# Shaping a minibinder against a fungal stress-response barrel protein

The target was a stress-response A/B barrel domain-containing protein from sordariomyceta: MASKIVRITMFKLPLKEDQQKLLGFYKTLSETATKGGKPYILSLAAGPAYEDVRSQGFTLVARSEFKDMEDMKYYDDGCEAHAELKKGAKTLGVEGVMTVYYTPEVVKG

The starting binder was a helical miniprotein of 91 residues: QRLTRREAVEMLRNTANAMLWLAPDDPEVRRVFGRILEALERGVGMSDREAERVRRAAERLAARHLGAGSEQYRAARARLRRSFDRLYFGR

Folding the sequences together gives this model.
């Protein structure tokens, strides 16, 4: 029954001021995102990346979790809260984004 | 301030992925930036004429979604021009 979807989005956002603004947008998203009037994001965590040469300039990471692929697609296609976050992000100096999503097959804890 | 080929590929990939994340509902964004990513994945496989057309379309889409007068658009346009010049136009 492992249909959950974990989504990782990483941002190349060089200015610390922009990083703090995007984190604020994620906080608002975490508090307002609904589907059919109900919360649907199972978990959300976002934070600045620690400095490391392997990070390739990615400076901020967001992790979200959805019940299934339908909810993950709704996050992109129908969620007004996520659309508001993207609207705000258009005002920031985002130089790159990487997004992956998957169903965990190995879980501990 | 000359880019290496590797830097230009990375710059272009990052710019395309940012646009795809910012405006995924625009089918032109998916088509144009998706074509860019496909070309980069397969090696730089666009003719000069196609590359010129795709670069101009990418700039128009960046202006549409970031705002033609914005700093974000000017930065995106600069990245598109620098990366395409290095990869396709002999820079």

All structures and effects described here came from computational prediction, and none was measured.

The site combined strand residues of the target, including Thr9, Phe11, Lys12, Gly96 and Val97, with a helix carrying Leu85, Lys86, Ala89, Lys90 and Thr91. The binder's first helix lay across it, with Trp21 reaching both the strands and the helix, and Glu10 forming a salt bridge to the target's Lys12. Each design was made from the best one so far, the template, and compared with it.

## Around the target's helix

The first mutation, Leu66His, replaced a leucine in the binder's third helix that packed against the target's Lys90. It was predicted to enhance affinity. The histidine kept that packing and added a hydrogen bond to the lysine's backbone. The binder's neighboring His65 also began to pack and hydrogen-bond with Lys90, and its Gln72 reached the target's Leu92. The gain may have come from this whole region fitting more closely, and the design became the template.

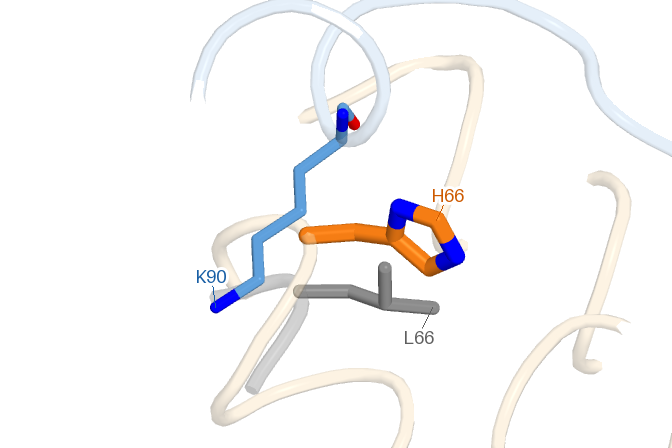
Leu66His beside the target's Lys90, with the old side chain in gray, the new one in orange and target residues in blue. Dashes in these pictures mark polar contacts in a single prediction; the text goes by what most predictions agree on, which may be fewer bonds.

The next design combined Asn17Gln, Ala23Glu and Pro24Tyr. The original residues only grazed the target, at Val97, Lys90 and Lys86 respectively. This variant was predicted to bind far more weakly than the template. It could not be placed on the target with confidence, so there were no new contacts to interpret. All three replacements were larger, which makes crowding plausible, but none could be singled out.

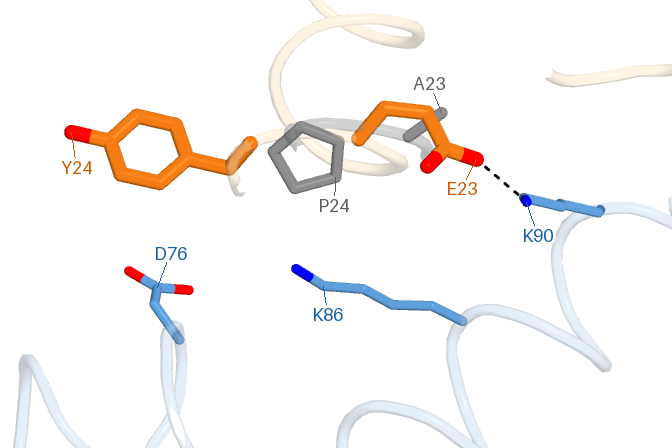
Pro24Tyr and Ala23Glu, shown with the target's Asp76, Lys86 and Lys90.

His65Asn changed the binder histidine that both packed on the target's Lys90 and hydrogen-bonded to it. If tested, this design would be expected to fall behind the template. Asparagine preserved the hydrogen bond but lost the packing, suggesting that the larger ring offered something a small polar group could not.

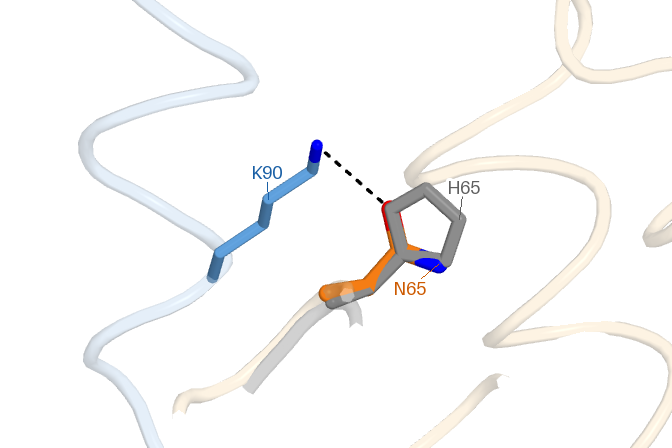
His65Asn next to the target's Lys90.

## The first helix and its surroundings

Asn17Pro altered a residue in the binder's first helix that brushed the target's Val97. Predicted binding was much worse than the template's, and no reliable bound arrangement emerged. Proline lacks the backbone NH needed for helical hydrogen bonding, so it probably distorted the helix that presented Trp21 to the target.

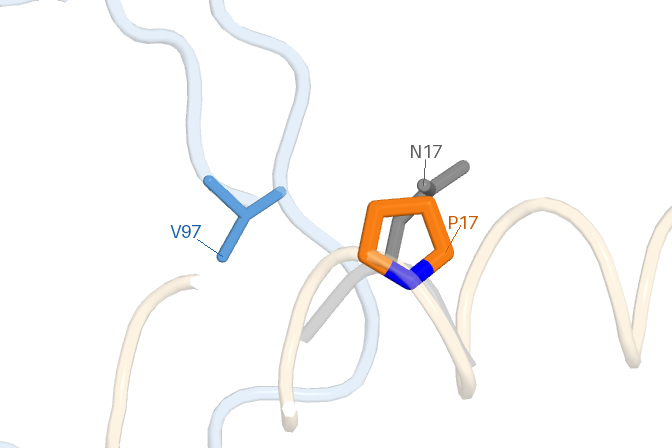
Asn17Pro near the target's Val97.

Thr15Glu, Glu38Arg and His66Phe came together. On the binder, Thr15 lightly touched the target's Glu95, Glu38 had no stable contact, and His66 held the target's Lys90 through packing and a backbone hydrogen bond. The combination was predicted to reduce affinity.

Phenylalanine still packed on Lys90 but could not form the hydrogen bond, and neither new charged residue engaged the target. The binder's Leu22, Gln72 and Arg79 also lost their packing on the target's Ala89, Leu92 and Glu95, respectively. Repulsion between the new Glu15 and the target's Glu95 was one possible cause, though this design could not separate the mutations.

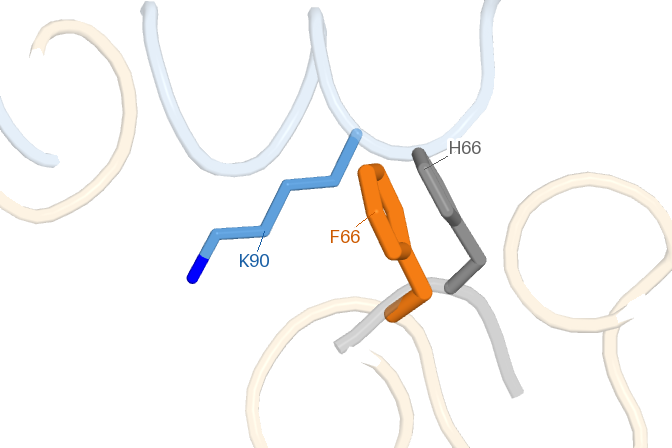
His66Phe beside the target's Lys90.

Another design carried Asn17Leu, Ala18Leu and His65Lys. The binder's Asn17 skimmed the target's Val97, Ala18 sat against its Gly96, and His65 engaged its Lys90. Set against the template, the variant was a far weaker binder in the prediction.

Leu17 only brushed the target's Val97 and Met98, while Leu18 packed on Val94 in place of Gly96. Lys65 made a backbone hydrogen bond with the target's Lys90 without packing on it, and the binder's His66 lost its own hydrogen bond there. Bulk at position 18 may have shifted the helix, and a lysine beside Lys90 may have added repulsion.

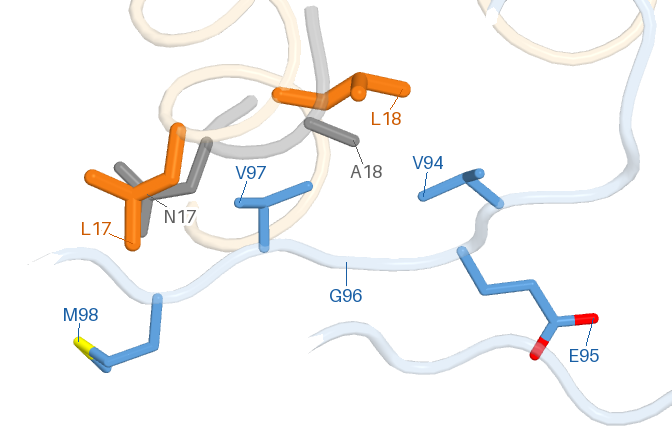
Ala18Leu and Asn17Leu along the target's Val94, Glu95, Gly96, Val97 and Met98.

Asn14Asp changed a binder residue that packed on the target's Lys12 and Gly96. In a test, it would be expected to come out ahead of the template. Aspartate kept both contacts and added a salt bridge to Lys12. The two side chains are nearly the same shape, so the likely benefit was a complementary charge that needed no extra room. This design became the template.

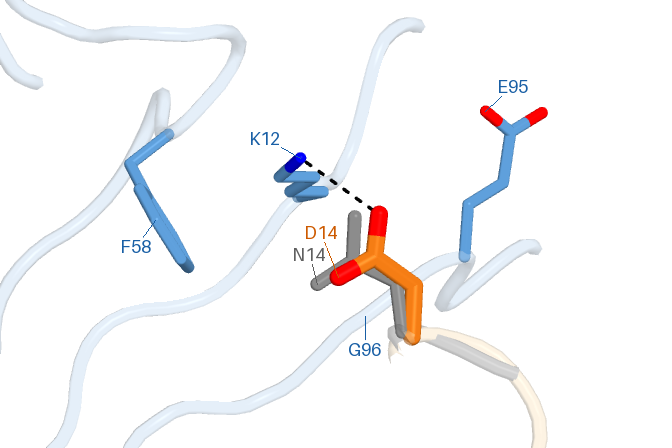
Asn14Asp with the target's Lys12, Phe58, Glu95 and Gly96.

## The rim and the outer surface

Ala18Ser, Pro24Val and Gln72Arg were then combined. The binder's Ala18 rested on the target's Gly96, and Pro24 grazed its Lys86. Gln72, in the fourth helix, packed on the target's Thr91 and Leu92 and hydrogen-bonded to the Thr91 backbone. Modelled binding was far worse than that of the template.

Ser18 made only glancing contacts along the target's strand, Val24 packed on its Asp76, and Arg72 moved its hydrogen bond to the Leu92 backbone. The binder's His65 traded its earlier hold on the target's Lys90 for a backbone hydrogen bond, and Leu22 left Ala89. These changes suggested a shifted binder whose new contacts did not make up for the old ones.

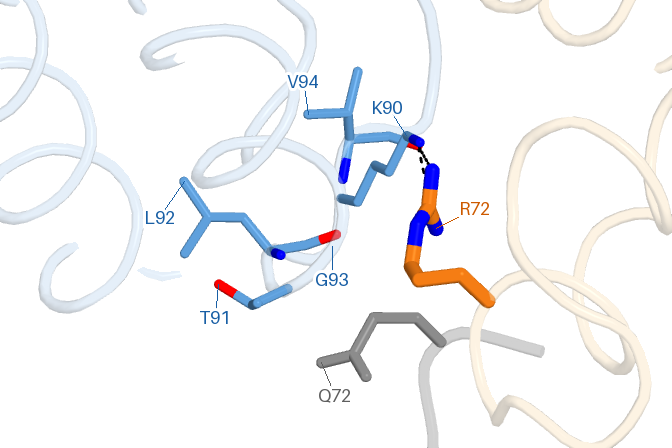
Gln72Arg beside the target's Lys90, Thr91, Leu92, Gly93 and Val94.

Arg35Glu reversed a charge in the binder's second helix, at a position with no lasting target contact. The prediction rated it about neutral for affinity. Glutamate did not engage the target either, which probably explained the indifference. The template stayed as it was.

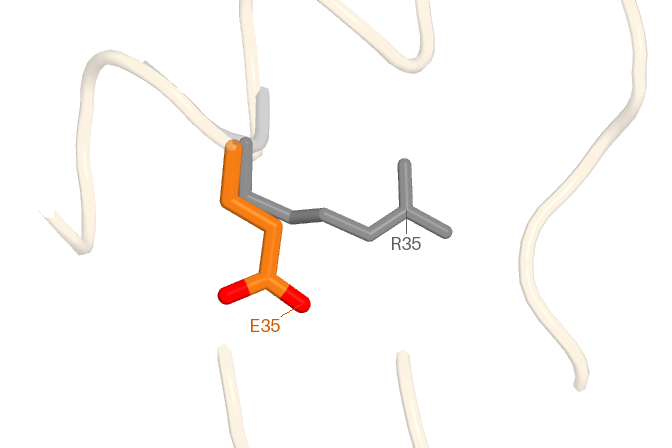
Arg35Glu, with no target residue close enough to be drawn.

Arg35Glu appeared again, now with Pro24Ser and Asp48Pro. Of the original binder residues, only Pro24 touched the target, lightly, at Lys86. This variant was computed to be a stronger binder than the template and replaced it, with all three mutations carried forward.

Ser24 still only grazed Lys86, and the other two positions stayed clear of the target, so the contacts did not explain the gain. Since Arg35Glu had done little alone, the other changes or the combination probably mattered, perhaps by altering the binder's own backbone preferences.

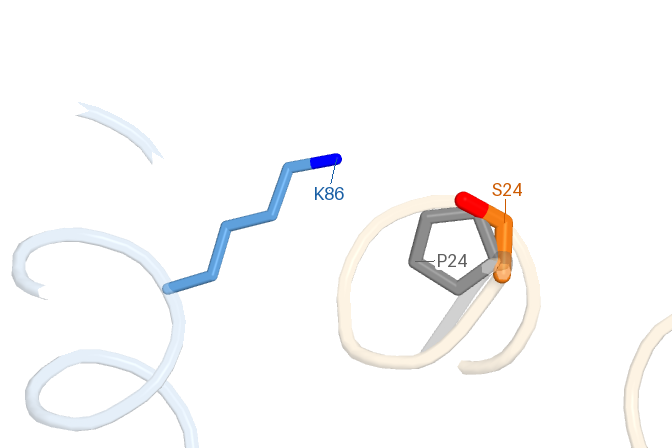
Pro24Ser near the target's Lys86.

## Across the target's strands

The following design contained Asp14Asn, Asn17His and Arg79Lys. The binder's Asp14 packed on the target's Lys12 and Gly96 and paired with the lysine's charge, Asn17 brushed Val97, and Arg79 packed on Glu95. If tested, the design would be expected to land far behind the template.

Asn14 lost the salt bridge and the Gly96 contact, while His17 remained marginal. Lys79 formed a salt bridge with the target's Glu95, but that did not rescue the design. Undoing the earlier gain at position 14 probably contributed, although the other mutations may have too.

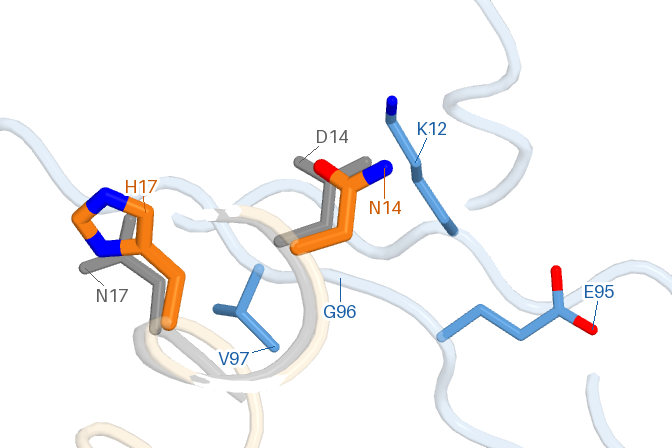
Asp14Asn and Asn17His with the target's Lys12, Glu95, Gly96 and Val97.

Ala18Gln, made alone, replaced the small binder residue lying on the target's Gly96. Binding was predicted to be much worse than the template's. Glutamine touched more of the target, packing on Val94, Gly96 and Val97, yet the binder's His65 and His66 both lost their packing on Lys90.

Glycine has no side chain and lets a helix approach closely, so a long residue here probably pushed the binder out of position. The poor designs containing Leu18 and Ser18 were consistent with a need for something both small and nonpolar, though each carried other mutations.

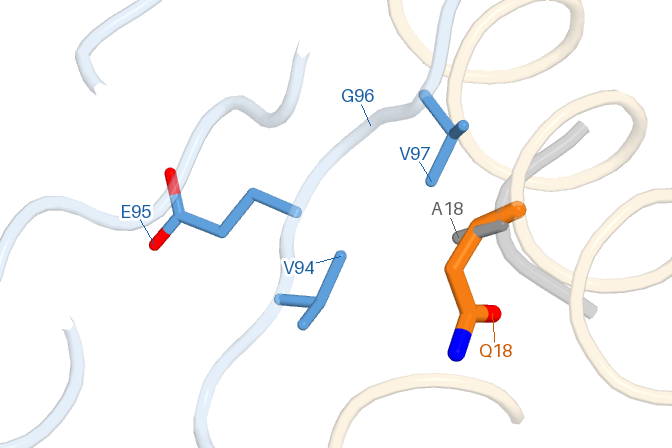
Ala18Gln against the target's Val94, Glu95, Gly96 and Val97.

Asp14Ala, Ala18Leu and Trp21Ser changed the center of the interface together. The binder's Asp14 paired with the target's Lys12, and Ala18 lay on Gly96. Trp21 packed on the target's Thr9, Phe11, Leu85, Lys86, Ala89 and Val97, with a backbone hydrogen bond to Lys86. The predicted effect was a large drop in affinity.

Ala14 lost touch with the target, Leu18 again packed on Val94, and Ser21 kept only Val97. The binder's Glu10 also lost its salt bridge to Lys12. Emptying the largely hydrophobic tryptophan pocket was probably costly, but its share could not be separated from the rest.

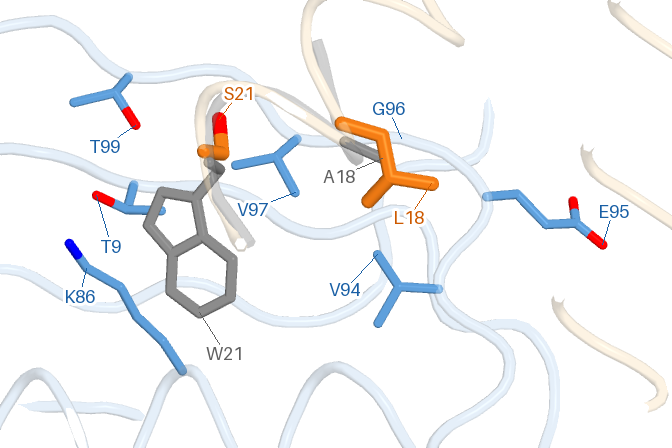
Trp21Ser and Ala18Leu with the target's Thr9, Lys86, Val94, Glu95, Gly96, Val97 and Thr99.

Asp14Lys, Asn17Met and Trp21Tyr involved the binder's salt bridge to Lys12, its light touch on Val97 and the same pocket. Against the template, this variant was modelled as a far weaker binder, and no trustworthy complex was obtained. Lys14 would have faced a like charge on the target's Lys12, and tyrosine is smaller and more polar than tryptophan. Either could have contributed, as could the methionine.

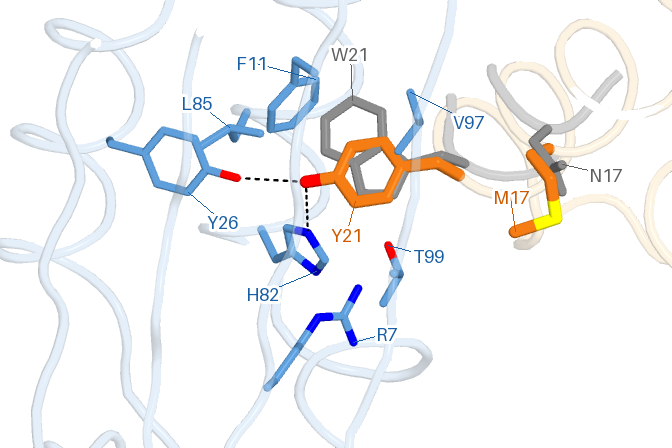
Trp21Tyr and Asn17Met with the target's Arg7, Phe11, Tyr26, His82, Leu85, Val97 and Thr99.

## The third and fourth helices

His66Phe was next made on its own, replacing the binder histidine that packed on the target's Lys90 and hydrogen-bonded to its backbone. If tested, it would be expected to come out roughly level with the template, which was retained.

Phenylalanine kept the packing without the hydrogen bond, and the binder's His65 stopped packing on Lys90. Neither lost contact therefore seemed essential in this setting. An aromatic ring against the lysine may have been what set both histidine and phenylalanine apart from the original leucine. The earlier loss with Phe66 more likely involved Thr15Glu or Glu38Arg, although the template had since changed.

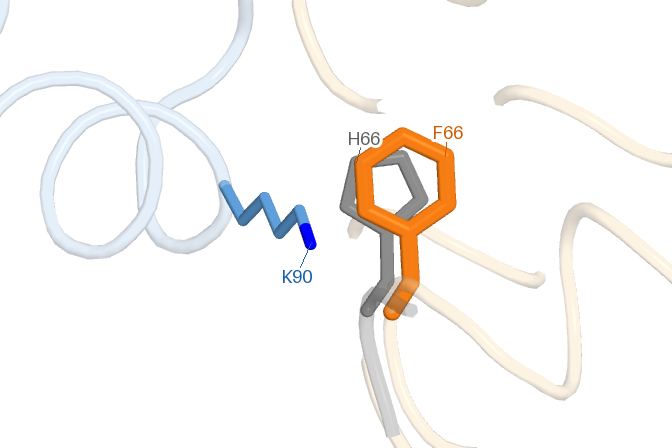
His66Phe, as a single mutation, beside the target's Lys90.

Arg79Ala shortened a residue in the binder's fourth helix that packed on the target's Glu95. Predicted binding was worse than that of the template. Alanine made no steady contact, suggesting that arginine's reach, and perhaps its positive charge near the glutamate, had been useful.

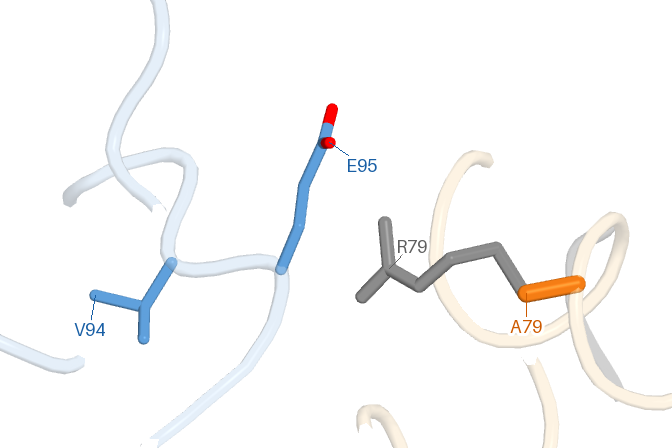
Arg79Ala near the target's Val94 and Glu95.

## The whole interface

The best design overall carried Asn14Asp, Pro24Ser, Arg35Glu, Asp48Pro and Leu66His: QRLTRREAVEMLRDTANAMLWLASDDPEVRRVFGEILEALERGVGMSPREAERVRRAAERLAARHHGAGSEQYRAARARLRRSFDRLYFGR

It was predicted to bind far better than the starting design, with a confidently modelled interface.

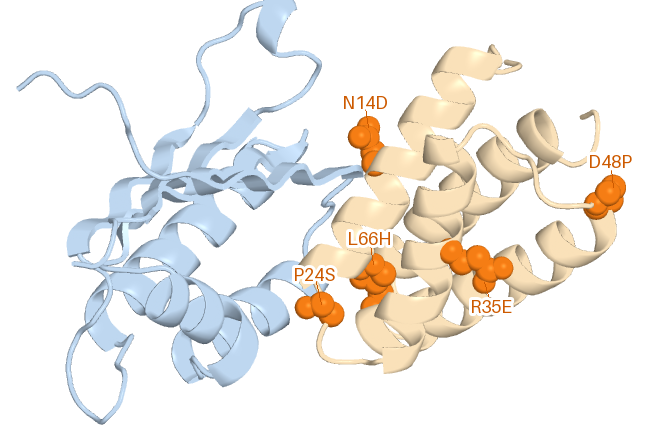
The final complex, with the target in pale blue, the binder in pale orange and side chains that differ from the start as orange spheres.

The predictions favored a binder whose first helix lay close against the target's strands. That meant acidic residues at binder positions 10 and 14 facing the target's Lys12, alanine at 18 over Gly96, and Leu22 against Ala89 and Lys90. Trp21 filled the pocket between the target's strands and helix, although it was never changed alone.

Around that core, the predictions favored histidine at binder position 65 and an aromatic ring, histidine or phenylalanine, at 66, both beside the target's Lys90. The binder's Gln72 held the target's Thr91 and Leu92, and the long Arg79 reached its Glu95.

The changes to avoid were bulk at binder position 18, proline within the first helix, loss of the negative charge at 14 and trimming of His65 or Arg79. Every design that replaced Asn17 or Trp21 also fared much worse in the predictions, mostly alongside other mutations, so keeping both was the safer choice.